Side-chain swaps in a minibinder against a Streptomyces carrier domain-containing protein

The target is a carrier domain-containing protein from Streptomyces: MDVFAQLAETIVEKAPKVDSQKITREATLGALGVDSLAEVEIAQALERRLGFPVDDSHFVSRNTLGEIEGYLRRQEAAHLPKQGH

The starting design is a 94-residue minibinder: NENKKLLKEIYDFIEKIEKELEKFYKKHSKKFSEELFRYYRRIKRMLEKILDFLKKVLKEDFDDDENRYNLERVLFIRDLIIDAAEYLYKEVNQ

Computed backbone of the complex, before any changes:
Amino acid sequence: MDVFAQLAETIVEKAPKVDSQKITREATLGALGVDSLAEVEIAQALERRLGFPVDDSHFVSRNTLGEIEGYLRRQEAAHLPKQGH
Amino acid sequence: NENKKLLKEIYDFIEKIEKELEKFYKKHSKKFSEELFRYYRRIKRMLEKILDFLKKVLKEDFDDDENRYNLERVLFIRDLIIDAAEYLYKEVNQ
Repeated sequence: MDVFAQLAETIVEKAPKVDSQKITREATLGALGVDSLAEVEIAQALERRLGFPVDDSHFVSRNTLGEIEGYLRRQEAAHLPKQGH
Repeated sequence: NENKKLLKEIYDFIEKIEKELEKFYKKHSKKFSEELFRYYRRIKRMLEKILDFLKKVLKEDFDDDENRYNLERVLFIRDLIIDAAEYLYKEVNQ
């Protein structure tokens, strides 16, 4: 699964005023203009899309999308189901 | 406008939830597992973010359509916070 693509799509969905061309790993949520409620909305939507817990504590103005991607990949790895079916 | 009035009522309600959650934490924090403590902090941060958003929205002179949109977003997050707080209460009391 492309975690960054899912993050970018969710930002566009929940913060539609964000310039999609500025959605890069180096951009911070603050620089993109994501408001504090959108931070919660994005985290909740990612939890539904990705199927594992997503804590909005990592979705803060100072964090880059690359840092958030790293968090999401760690969460994915921690919640991967064991193979056996 | 009517939607702004409703936003103010939700702000007041969320402030009450924040205070009750704080009292609950002070009373029960010694019972919290590490997982439960992280969950509590998640709820706390959601409360802080929704209150911050509401403070900004209530200061602005948005028209009734924009406030209706803001209200829809706020109501959704309010319901998430309520569900999370109920879960926290149940887990601590088991």

Every structure and every change in binding described here is a computed prediction, not a measurement.

The first mutant carries Met46Arg, in helix 2 of the binder, and its predicted binding is stronger. Methionine only touches the target's Val40. Arginine keeps that contact, forms salt bridges with the target's Glu47 and Asp56, and hydrogen-bonds to the backbone of its Val54. Binder Lys49 gives up its own bridge to Asp56, but a long, positive side chain seems to suit this acidic patch. This mutant becomes the working design.

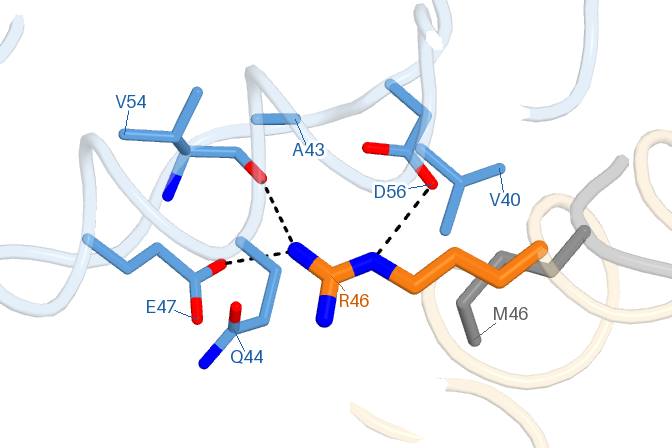
Met46Arg, with the old side chain in gray, the new one in orange, and target residues including Val40, Glu47, Val54 and Asp56 in blue. Only one of the repeated predictions is pictured each time, with dashes for its possible hydrogen bonds; some don't hold up in repeat predictions, and the text doesn't count them.

Ile77Tyr, in helix 3, is predicted to destabilize the complex. Like isoleucine, tyrosine lies against the target's Leu37, Val40 and Glu41, and it adds a hydrogen bond to Gln44. However, binder Arg46 loses its links to target Glu47 and Val54, so the larger ring may disturb the neighboring fit. Ile77 stays.

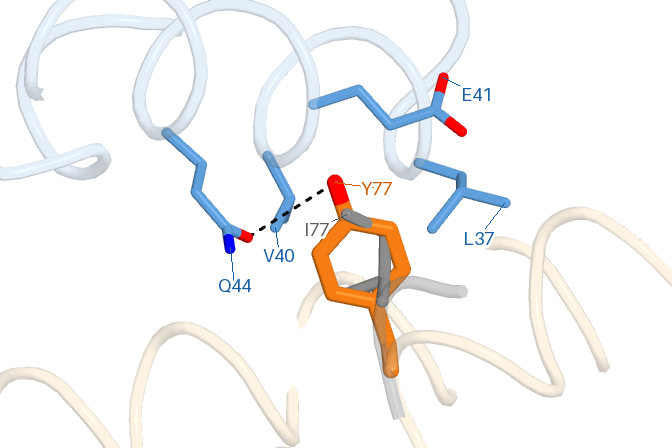
Ile77Tyr beside target residues Leu37, Val40, Glu41 and Gln44.

Lys49Val, in helix 2, gives a predicted loss. Lysine forms a salt bridge with the target's Glu39 and hydrogen-bonds to the backbone of its Asp56 and Phe59. Valine, short and uncharged, only rests against target Ser36 and Leu37. Binder Arg45 shifts over to Glu39 and Asp56, apparently without making up the difference, and the lysine is kept.

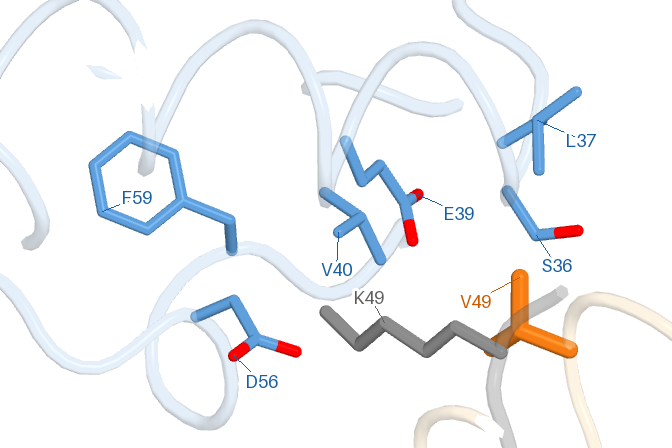
Lys49Val with target residues including Ser36, Leu37, Glu39, Asp56 and Phe59.

With Ile50Asp, also in helix 2, predicted binding is much weaker. Isoleucine only grazes the target's Leu37, and the mutant cannot be placed reliably on the target, so its contacts are unknown. A negative charge may be costly in a hydrophobic spot near an acidic surface. The swap is dropped.

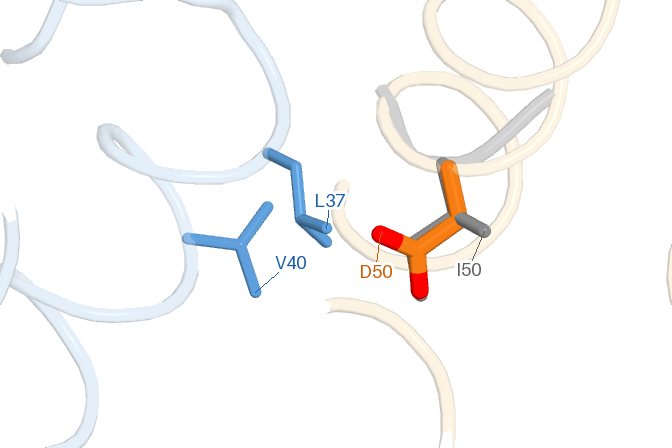
Ile50Asp, laid onto the earlier design's pose, near target Leu37 and Val40.

Leu80Val, in helix 3, weakens predicted binding. Both side chains touch the target's Gln44, while elsewhere binder Phe53 loses a backbone hydrogen bond to target Ser36. The contacts offer no clear cause, though valine is shorter and less favorable in a helix. Leucine remains.

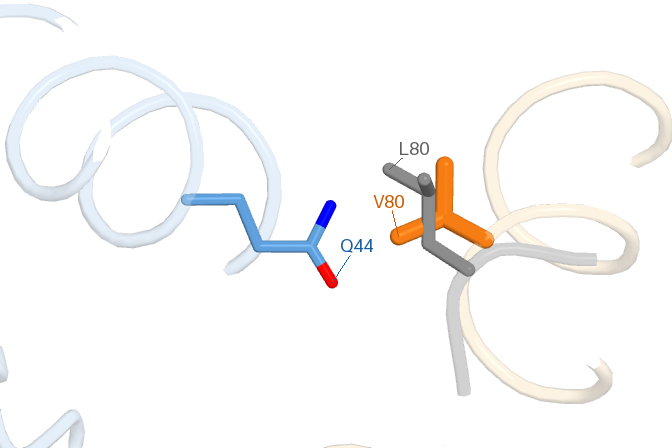
Leu80Val next to the target's Gln44.

Arg38Phe, in helix 2, brings a predicted gain. Arginine has no steady contact with the target, whereas the phenylalanine ring leans on the target's Asp55. Binder Arg42 takes over the hydrogen bond to target Val54 from Arg46, which also loses its bridge to target Glu47, and binder Phe76 meets target Gln44. The benefit could come from the ring or from this rearrangement. The swap joins the working design.

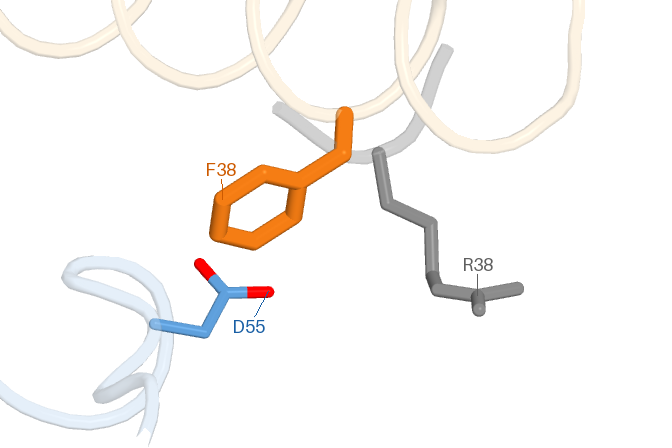
Arg38Phe next to the target's Asp55.

Phe53Tyr, in helix 2, produces a large predicted loss. Phenylalanine covers the target's Asp35 and Leu37, but tyrosine keeps only Leu37, and the salt bridge from binder Glu66 to target Lys17 disappears. The added hydroxyl may keep the ring from seating as before. The working design retains Phe53.

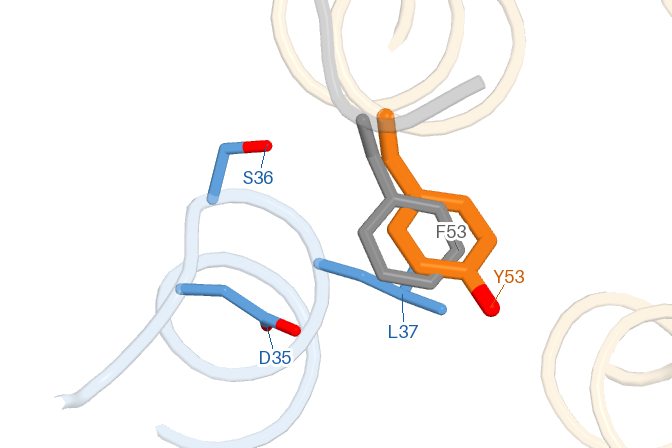
Phe53Tyr with target residues Asp35, Ser36 and Leu37.

Arg45Ile, in helix 2, is predicted to stabilize the complex. Arginine bridges to the target's Asp55 and touches Ser57, while isoleucine nestles against Asp56 and Ser57. Binder Arg41, one helical turn away, now supplies the bridge to Asp55 and a hydrogen bond to Ser57. The design thus seems to gain packing while a neighbor takes over the charge pairing. Ile45 is carried forward.

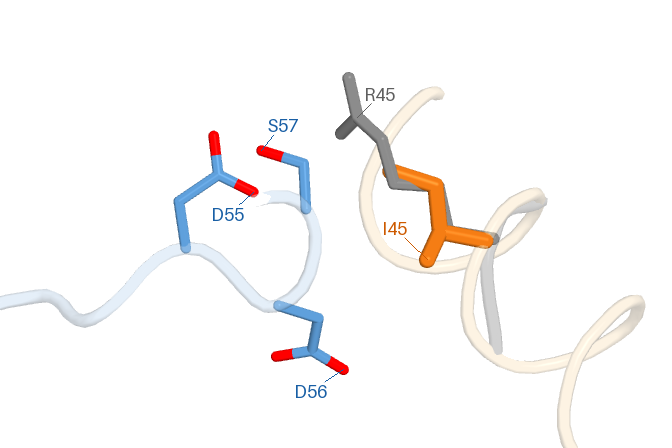
Arg45Ile with target residues Asp55, Asp56 and Ser57.

Tyr39Gln, in helix 2, leaves predicted binding about the same. Neither side chain makes a lasting contact with the target, which probably explains why an amide can stand in for an aromatic ring. The swap is not adopted.

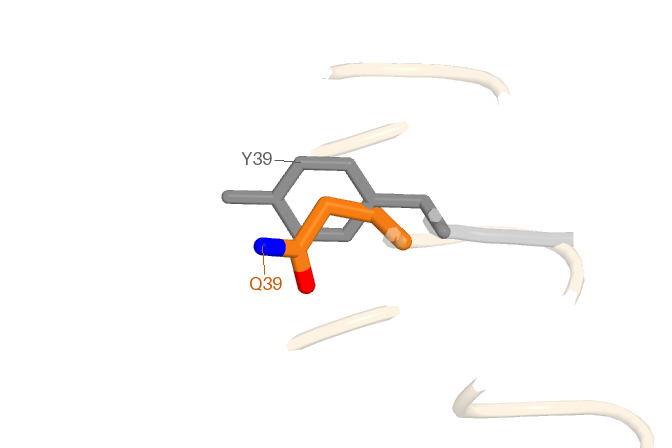
Tyr39Gln, with no target residue close enough to draw.

For Arg41Met, in helix 2, predicted binding is weaker. Arginine's salt bridge to target Asp55 and hydrogen bond to target Ser57 both go, and methionine finds no steady partner. That is the visible change, although a single mutant cannot establish it as the cause. Arg41 stays.

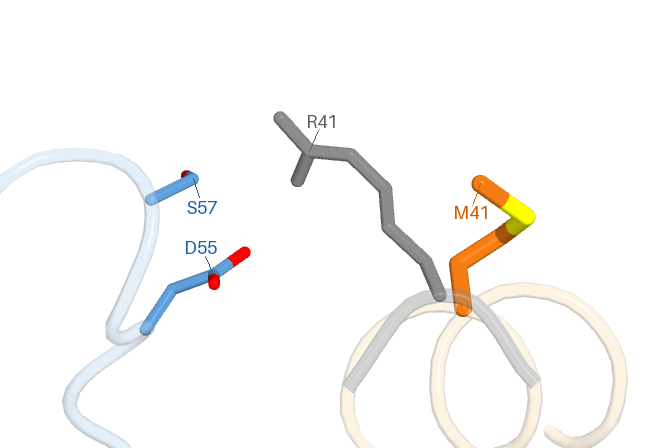
Arg41Met near the target's Asp55 and Ser57.

Ile14Leu, in helix 1, yields a predicted gain. Neither residue is in steady contact with the target, so the interface does not explain the result. Leucine favors helices more than isoleucine does and might fit the binder's own fold better. It enters the working design.

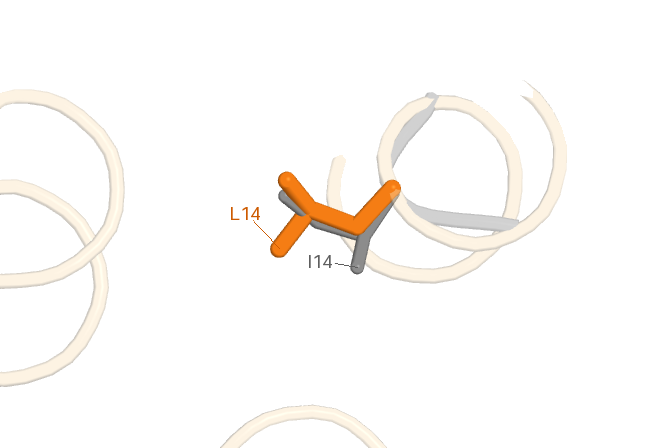
Ile14Leu, with no target residue near enough to show.

Phe53Arg, in helix 2, is predicted to destabilize the complex. Arginine still touches the target's Leu37, but the contact with Asp35 and the backbone hydrogen bond to Ser36 are gone. Binder Asp52 also loses its hydrogen bond to Ser36. Since tyrosine likewise gives up Asp35, this site appears to prefer a plain nonpolar ring, and phenylalanine is kept.

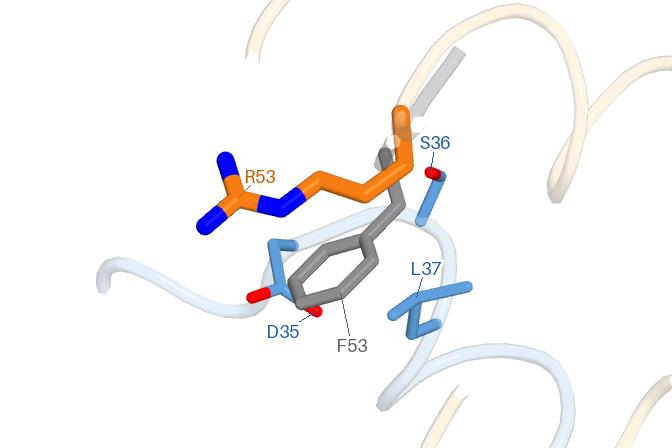
Phe53Arg with target residues Asp35, Ser36 and Leu37.

Leu80Arg, in helix 3, makes predicted binding much weaker. Arginine meets the target's Gln44 just as leucine does, yet over in helix 2, binder Arg41, Arg42 and Lys49 lose contacts with target Ser57, Val54 and Glu39, respectively. A long, charged side chain here may shift how the whole binder sits. The swap is discarded.

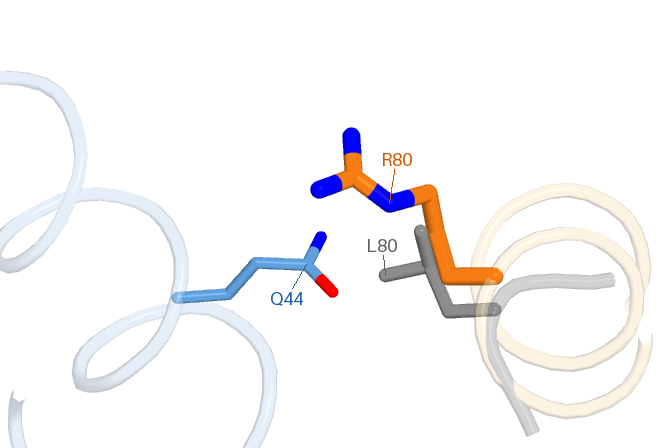
Leu80Arg next to the target's Gln44.

Arg41Tyr, in helix 2, makes little difference to predicted binding. Tyrosine gives up the bonds to target Asp55 and Ser57, as methionine does, but at no evident cost. Those bonds therefore seem dispensable, and their loss alone cannot explain the methionine result. The working design is unchanged.

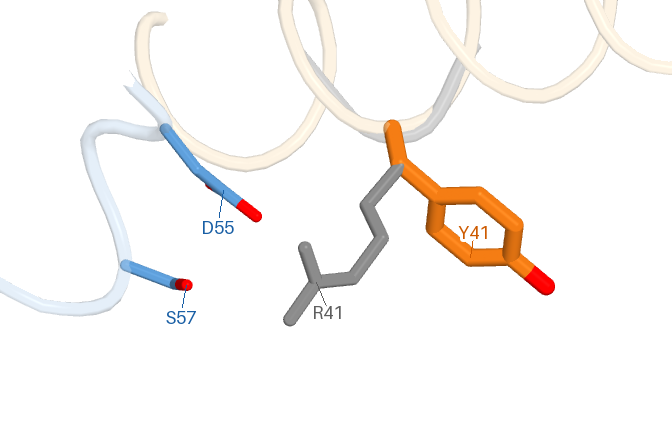
Arg41Tyr near the target's Asp55 and Ser57.

Arg46Tyr, in helix 2, leads to a large predicted loss. Tyrosine preserves the contacts with target Val40 and Asp56 and adds a hydrogen bond to Gln44, but it cannot form the salt bridge with Asp56. Arginine now outperforms both methionine and tyrosine here, suggesting that its charge matters beyond simply filling the space. Arg46 remains.

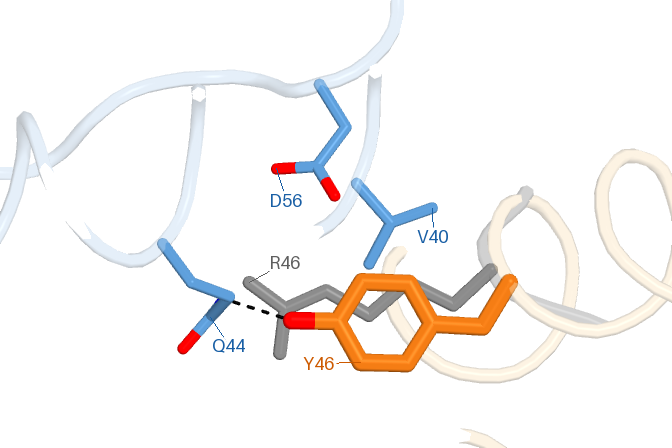
Arg46Tyr with target residues Val40, Gln44 and Asp56.

Leu80Asn, in helix 3, is predicted to destabilize the complex greatly. The contact with target Gln44 persists, but binder Arg42 and Lys49 lose hydrogen bonds to target Val54 and Ser36, and new contacts from binder Phe38 and Arg46 evidently do not compensate. With valine costing less than arginine or asparagine, the position seems to need both hydrophobicity and leucine's shape. Leu80 stays.

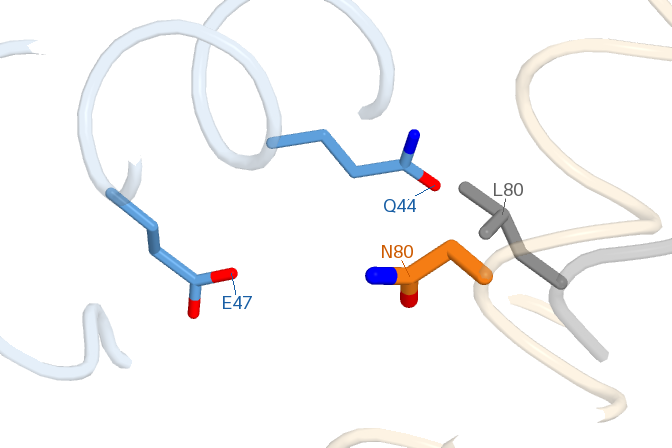
Leu80Asn with target residues Gln44 and Glu47.

With Arg41Asn, in helix 2, predicted binding is essentially unchanged. The short amide replaces neither of arginine's bonds to target Asp55 and Ser57, again suggesting that they contribute little. The contacts do not reveal why methionine fares worse than asparagine or tyrosine. The working design keeps arginine.

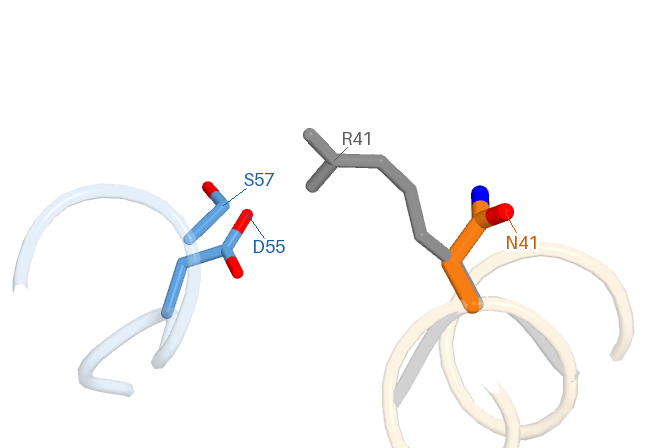
Arg41Asn near the target's Asp55 and Ser57.

Val74Ser, in helix 3, is predicted to be roughly neutral. Valine and serine each just brush the target's Leu37, and so marginal a contact apparently tolerates a small polar side chain. Valine is retained.

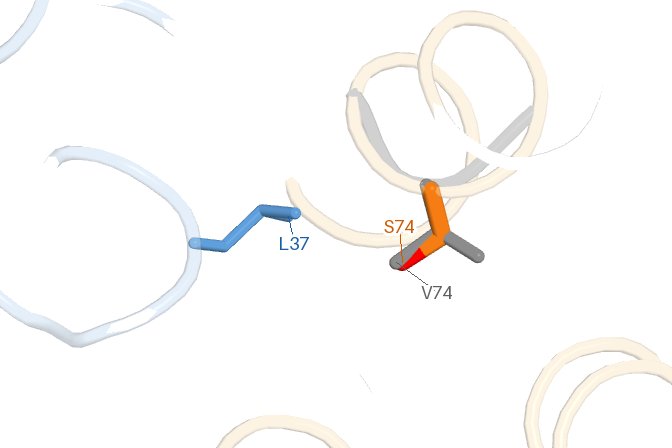
Val74Ser near the target's Leu37.

The best design overall is Ile14Leu + Arg38Phe + Arg45Ile + Met46Arg. Its predicted binding is much stronger than that of the starting design, and its interface is modelled with confidence.

Its sequence is: NENKKLLKEIYDFLEKIEKELEKFYKKHSKKFSEELFFYYRRIKIRLEKILDFLKKVLKEDFDDDENRYNLERVLFIRDLIIDAAEYLYKEVNQ

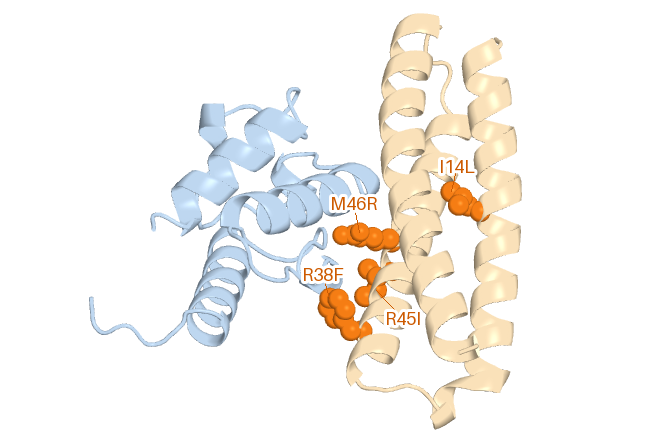
The whole final complex, with the target in pale blue, the binder in pale orange, and side chains that differ from the start as orange spheres.

Against this target, the predictions favor a binder whose helices 2 and 3 cover the target's Leu37 and Val40 while pairing positive charges with the surrounding acidic residues. On the binder, Arg46 bridges to target Asp56, and Lys49 bridges to target Glu39 while also bonding to the target backbone. Both positions appear to need a long, positive side chain. Binder Arg42 pairs with target Glu47, and binder Arg73 with target Asp35 and Glu41, though no swap tests either.

The nonpolar side of the binder is predicted to do best with Ile50 and Phe53 by target Leu37, Ile77 over target Leu37 and Val40, and Leu80 against target Gln44. Near the target's Asp55 to Ser57, hydrophobic residues at binder positions 38 and 45 are favored over arginine, although Phe38 has no steady contact in the final model. An acidic target therefore does not reward positive charge everywhere. Away from the interface, binder Leu14 is favored for reasons the contacts do not show.

The predictions argue against uncharged residues at binder positions 46 and 49, an acid at 50, tyrosine or arginine at 53, a bulky ring at 77, and a shorter, polar or charged residue at 80. They leave room for glutamine at 39, serine at 74, and tyrosine or asparagine, though not methionine, at 41.